A nanobody against an archaeal chemotaxis response regulator

The surface this nanobody covers is one face of a helix, where hydrophobic side chains sit beside polar and basic ones, together with the neighbouring loops. It belongs to an archaeal protein annotated as a chemotaxis response regulator protein-glutamate methylesterase. Every structure and effect described here is computed rather than measured, and rests on how favorable a predicted interface looks.

The target sequence: MALNILIAEDNAFTSLQYNRILEKEGHKVVITKDGEECLQKYKDEKKKNMKKSQAEDPFDVVVLDQSMPKKTGKQVANEILKSTPNQRIIFASAYALGSDNSLTENFKDKVEFLQKPFSLKKLVRQIGN

The starting nanobody: QVKLQESGGGLVQPGGSLRLSCASSVPISSLNYMGWYRQAPGKQRELVAGINNEGLPLYADSVKGRFTISRDDAKNTVFLQMNSLTTEDTAVYYCNANRYSGGAQQQYWGQGTQVTVSS

Numbering runs sequentially along each chain and follows no antibody scheme. In the starting model, the binder's Tyr33, Leu47, Asn52 and Leu58 gather around Phe13 on the target helix. Tyr33 also hydrogen bonds to the target's Asn11, while the Tyr59 backbone and Asp61 hold its Arg20. On the loop side, the binder's Glu54 lies against Ser119, and Tyr100 rests on Lys116 and Pro117, with a hydrogen bond to the lysine. Mutations are always in the binder, and each candidate is compared with its parent, the best design up to that point.

In the Asn53Phe variant, the predicted interaction with the target is strengthened. The CDR2 asparagine makes no consistent contact, whereas the phenylalanine just reaches the target's Pro117, Phe118 and Ser119. A ring plausibly suits the nonpolar proline and phenylalanine, although the contact is light and the binder's Tyr100 loses its hydrogen bond to Lys116. This candidate becomes the parent.

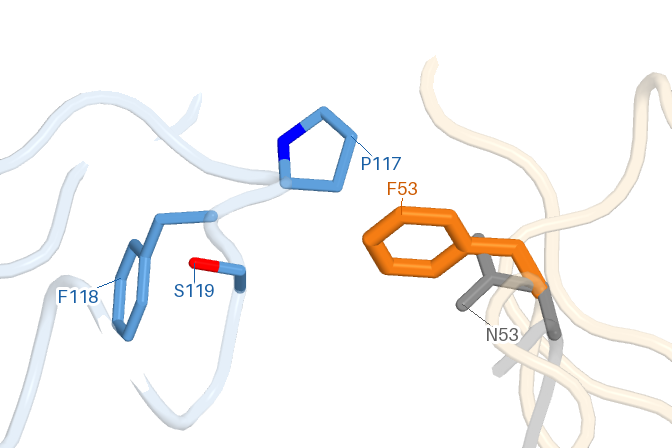
Asn53Phe beside the target's Pro117, Phe118 and Ser119, with the old side chain in gray, the new one in orange and target residues in blue. These views use one predicted model apiece and draw its polar contacts as dashes; only those that persist from model to model count as bonds in the text.

Phe53Leu with Glu54Asp greatly weakens predicted binding. In the parent, Glu54 lies against the target's Ser119 and hydrogen bonds to the Leu120 backbone, a reach that the shorter aspartate might not manage. But the ring next door is removed too, and with no reliable pose for the variant, this candidate cannot separate the two effects. The parent stays.

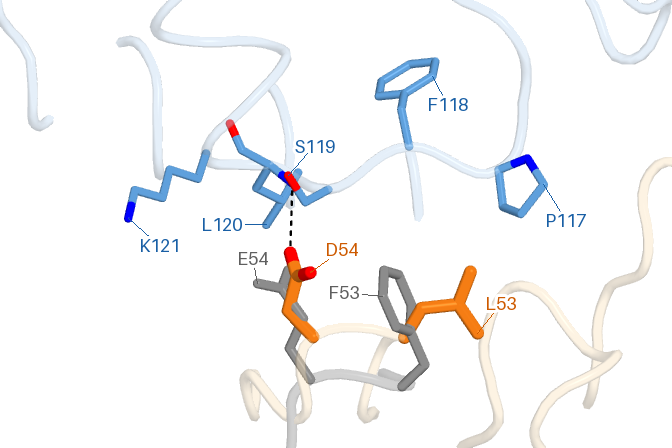
Phe53Leu and Glu54Asp with the target's Pro117, Phe118, Ser119, Leu120 and Lys121.

With Phe53Leu alone, the complex is predicted to bind far less tightly than the parent. Again the nanobody cannot be placed with confidence, so this mutation suffices to explain the previous result. Leucine is hydrophobic too, which suggests that the edge of the target's Pro117 and Phe118 favors the size or flat face of a ring. Phe53 is kept.

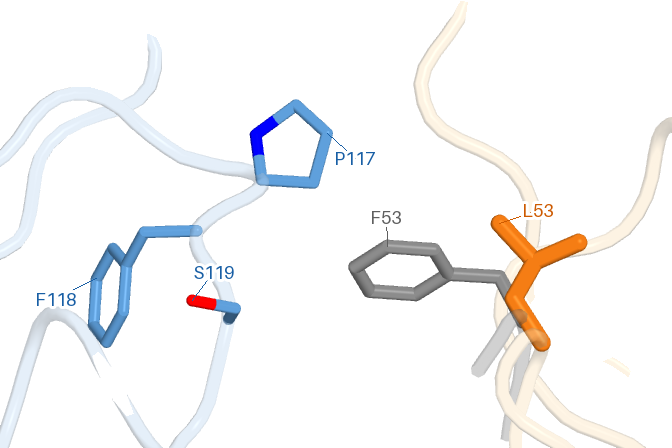
Phe53Leu next to the target's Pro117, Phe118 and Ser119.

In the candidate carrying Leu58Tyr and Tyr100Phe, the modelled interaction is much weaker. The parent's Leu58, in CDR2, sits on the target helix against Phe13, Leu16, Gln17 and Arg20, while Tyr100, in CDR3, covers Ala94, Lys116 and Pro117. Crowding the helix with a ring seems a larger disturbance than removing a hydroxyl, but there is no trustworthy pose to check. Neither mutation is retained.

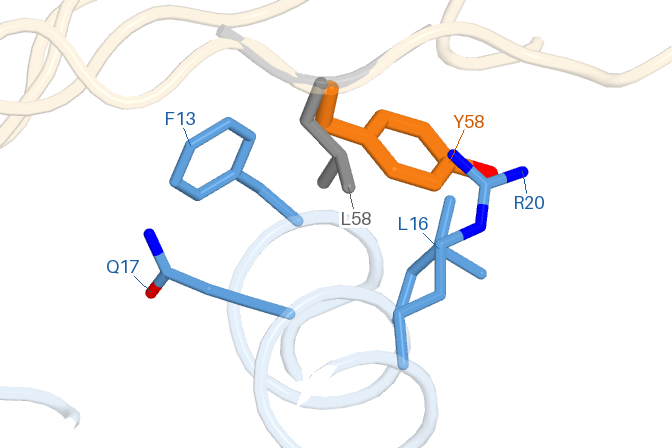
Leu58Tyr, laid onto the parent's pose, with the target's Phe13, Leu16, Gln17 and Arg20.

Asn32Asp with Gln105Leu sharply weakens computed binding. Both original residues are peripheral: Asn32 in CDR1 grazes the target's Pro117, and Gln105 in CDR3 grazes Asn11. The variant has no dependable pose, and such light contacts do not explain so large a loss. A new charge near proline or a hydrocarbon near asparagine could be responsible, and both are dropped.

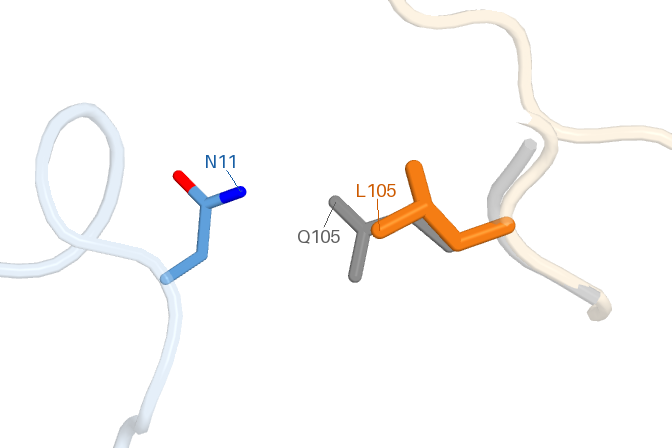
Gln105Leu, laid onto the parent's pose, beside the target's Asn11.

The Gln105Glu complex is predicted to bind more tightly than the parent. Where glutamine only brushes the target's Asn11, glutamate forms a hydrogen bond with it. A carboxylate is a good acceptor, and that gain apparently outweighs its closeness to the target's negatively charged Asp10. Glu105 is carried forward.

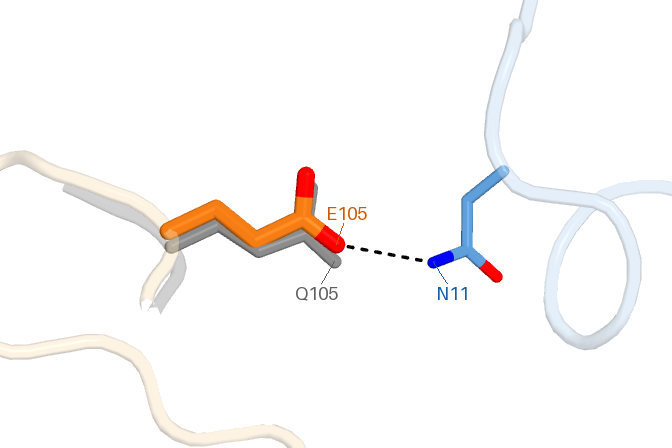
Gln105Glu beside the target's Asn11.

In the Gly102Thr variant, the predicted interaction is essentially preserved. This CDR3 glycine lightly touches the target's Tyr95, and threonine finds no lasting partner. The binder's Glu105 is no longer close to Asp10, but there is no net benefit, so the parent stands.

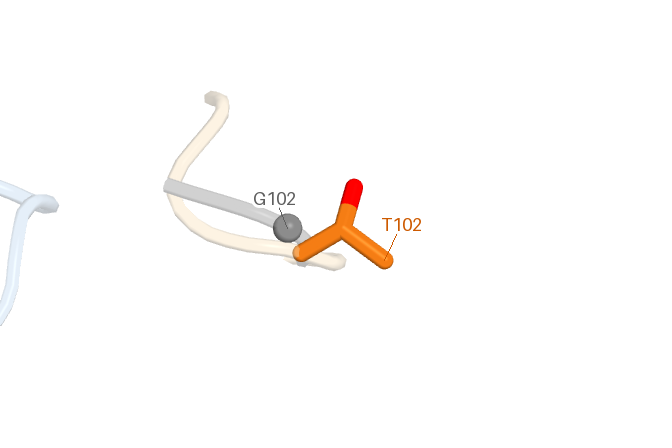
Gly102Thr, with no target residue close enough to be drawn.

Tyr100Ile with Gln107Asn strengthens predicted binding. Isoleucine covers the same target residues as tyrosine, Ala94, Lys116 and Pro117, and Asn107 skims Asn11 as the glutamine does. The visible differences are elsewhere. The binder's Phe53 now packs against Phe118, and Glu105 gives up its Asn11 hydrogen bond and its proximity to Asp10 for a salt bridge with Lys116. A smaller side chain at 100 may let these neighbours settle, though neither mutation can be credited alone. Both enter the new parent.

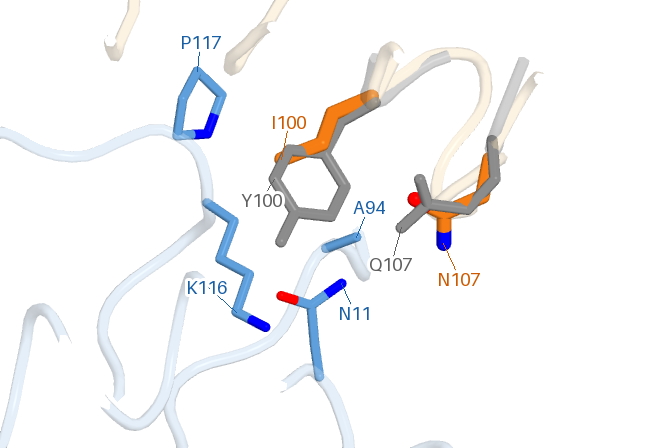
Tyr100Ile and Gln107Asn with the target's Asn11, Ala94, Lys116 and Pro117.

With Leu58Phe and Glu105Arg, the complex is expected to bind far less tightly than the parent, and its pose is uncertain. Glu105 lies near the target's acidic Glu9 and Asp65, which might welcome an arginine, but the reversal also replaces its salt bridge to Lys116 with a potential repulsion. Meanwhile position 58 again presents a ring to the helix. Either could do the damage, and the parent is kept.

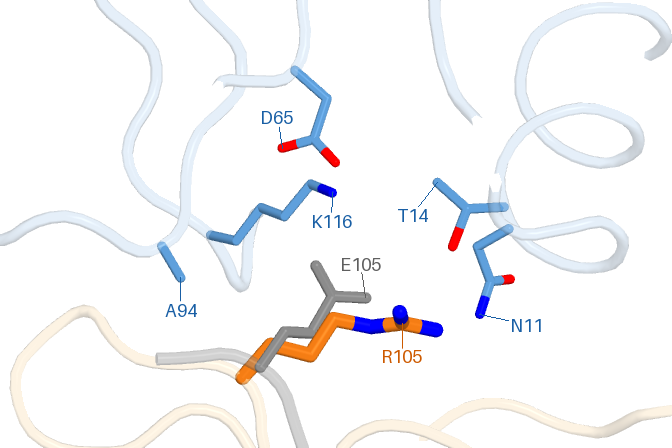
Glu105Arg, laid onto the parent's pose, with the target's Asn11, Thr14, Asp65, Ala94 and Lys116.

In the Leu58Ala variant, the modelled interaction is largely preserved. Alanine still touches the target's Phe13 and Leu16 but no longer reaches Gln17 or Arg20. The binder's Asn52 now packs against Gln17 and its Leu56 backbone hydrogen bonds to that residue, which probably compensates. The position tolerates less bulk, but with no clear gain the leucine stays.

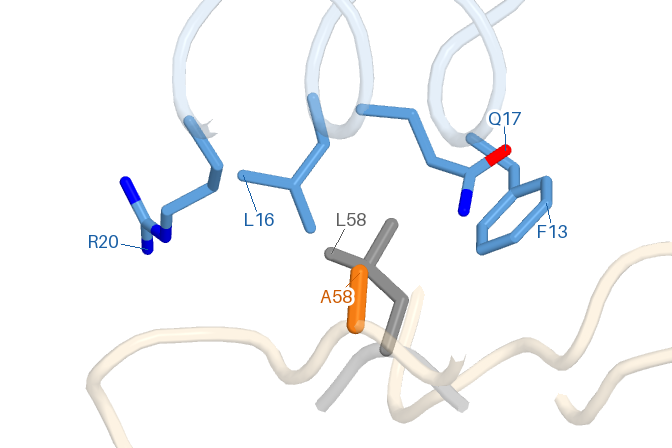
Leu58Ala against the target's Phe13, Leu16, Gln17 and Arg20.

Leu56Ile with Gly103Thr leaves predicted binding about unchanged. In CDR2, isoleucine turns a glancing contact with the target's Leu120 into real packing. In CDR3, threonine skims Ala94, Tyr95 and Ala96 just as glycine does. The binder's Phe53 loses its packing on Pro117, and Glu105 is no longer near Glu9. These shifts may simply cancel, and neither mutation is adopted.

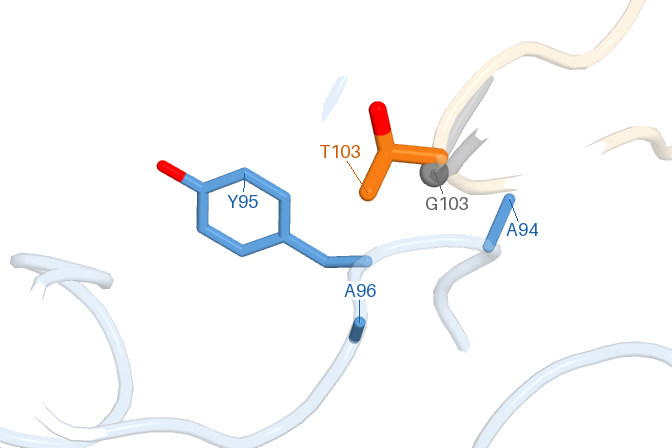
Gly103Thr beside the target's Ala94, Tyr95 and Ala96.

The complex with Glu54Ile and Leu58Ile is predicted to bind much less tightly than the parent. Ile58 keeps the leucine's partners on the helix, but Ile54 loses the contact with the target's Ser119, and the adjacent Phe53 comes off Pro117 and Phe118. That points toward position 54, where a branched hydrocarbon may suit the serine poorly, although the pair leaves Ile58 under suspicion too. The parent remains.

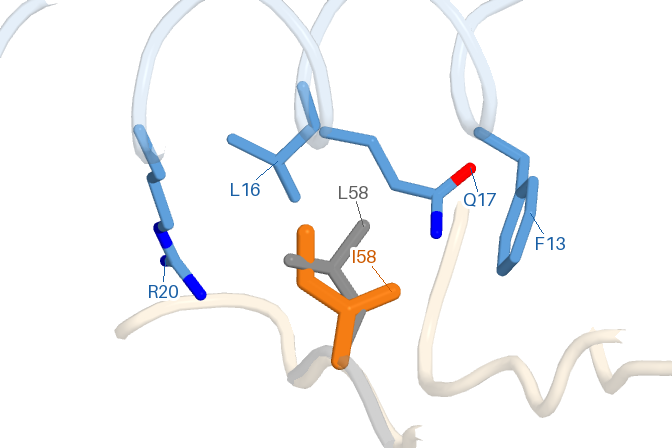
Leu58Ile against the target's Phe13, Leu16, Gln17 and Arg20.

In the Ala104Pro variant, the computed interaction is roughly preserved. This CDR3 alanine just touches the target's Ala94, while proline packs against Tyr95. Proline often sits well on an aromatic ring, but here it brings no clear advantage and is not kept.

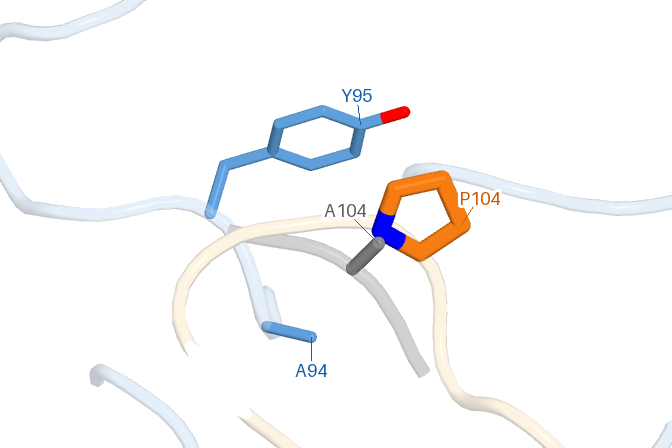
Ala104Pro with the target's Ala94 and Tyr95.

Gly103Asn leaves expected binding much as it is. Asparagine packs against the target's Ala96, where glycine only brushes the stretch from Ala94 to Ala96. As with threonine, there seems to be room for a side chain but little reward for one, so glycine stays.

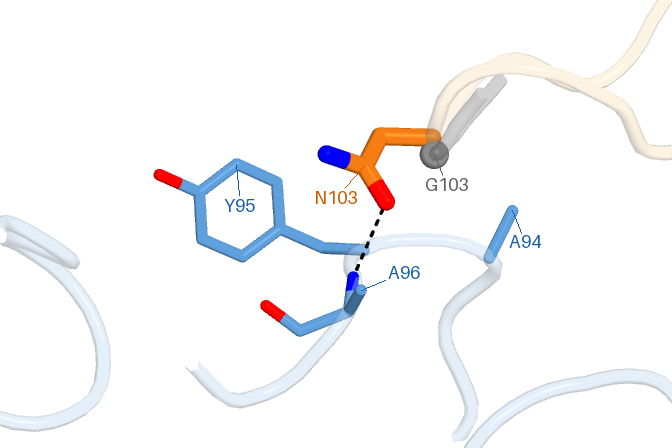
Gly103Asn beside the target's Ala94, Tyr95 and Ala96.

The Ile51Arg complex is predicted to bind far less tightly than the parent. Both side chains make only marginal contact with the target's Phe13, yet the binder's Asn52 loses its packing there, and Phe53 leaves Pro117 and Phe118. This isoleucine usually faces the nanobody core, so a long charged replacement probably disturbs CDR2 from underneath. Ile51 is retained.

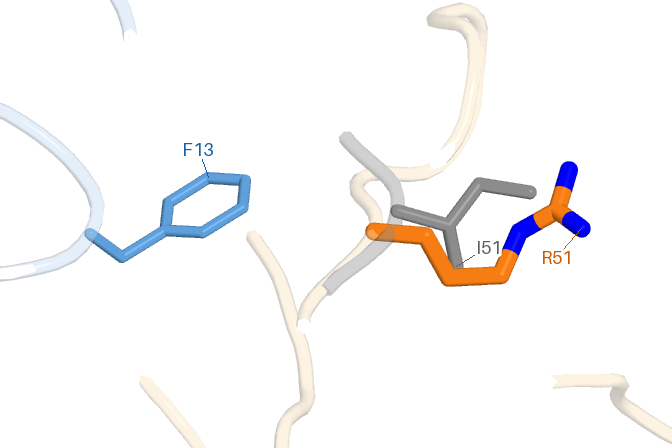
Ile51Arg near the target's Phe13.

In the variant with Leu58Trp and Ile100Tyr, the predicted interaction is severely weakened. Tryptophan touches the target's Phe13 and Leu16 but loses Gln17 and Arg20. The binder's Tyr59 backbone also lets go of Arg20, and Tyr37 comes off Ala12, as though the ring were pushing the helix away. Tyr100 keeps the isoleucine's partners, but Glu105 trades its Lys116 salt bridge back for the Asn11 hydrogen bond. Both mutations may contribute, and both are dropped.

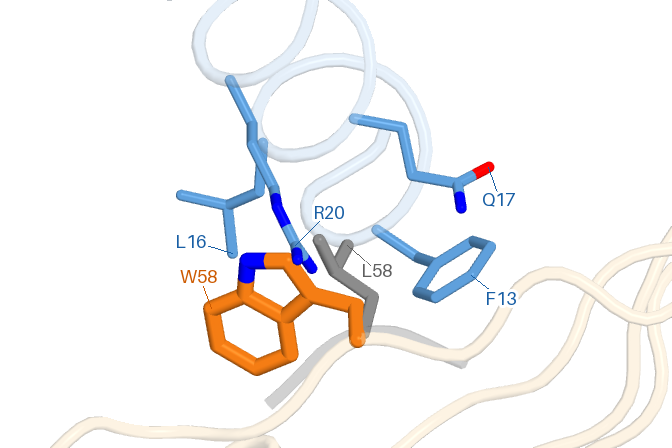
Leu58Trp against the target's Phe13, Leu16, Gln17 and Arg20.

The best design overall therefore carries Asn53Phe, Tyr100Ile, Gln105Glu and Gln107Asn. It has a confidently modelled interface and is predicted to bind far better than the starting nanobody.

Its sequence: QVKLQESGGGLVQPGGSLRLSCASSVPISSLNYMGWYRQAPGKQRELVAGINFEGLPLYADSVKGRFTISRDDAKNTVFLQMNSLTTEDTAVYYCNANRISGGAEQNYWGQGTQVTVSS

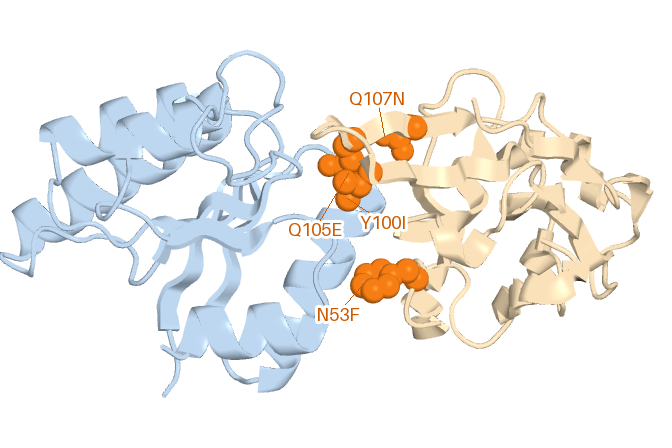
The whole final complex, with the target in pale blue, the binder in pale orange and the side chains that differ from the start as orange spheres.

For this target, the predictions favor a binder that holds both the helix and the loop from Lys116 to Ser119. On the helix, the binder's Tyr33, Tyr37, Leu47, Asn52 and Leu58 enclose Ala12 and Phe13, while the Tyr59 backbone and Asp61 secure Arg20. Of these, only position 58 is varied, and it accepts leucine or alanine. Every candidate with a ring there fares badly, though always alongside another mutation.

On the loop, the models favor an aromatic at binder position 53 against Pro117 and Phe118, supported by Ile51 and probably by Glu54. They also favor a carboxylate at 105, which reaches Asn11 or Lys116 despite nearby acids, and isoleucine at 100 in combination with Asn107. The substitutions at 102 to 104 make little difference. The clearest things to avoid are leucine at 53 and arginine at 51, with more tentative warnings against bulk at 58, isoleucine at 54, and leucine or arginine at 105.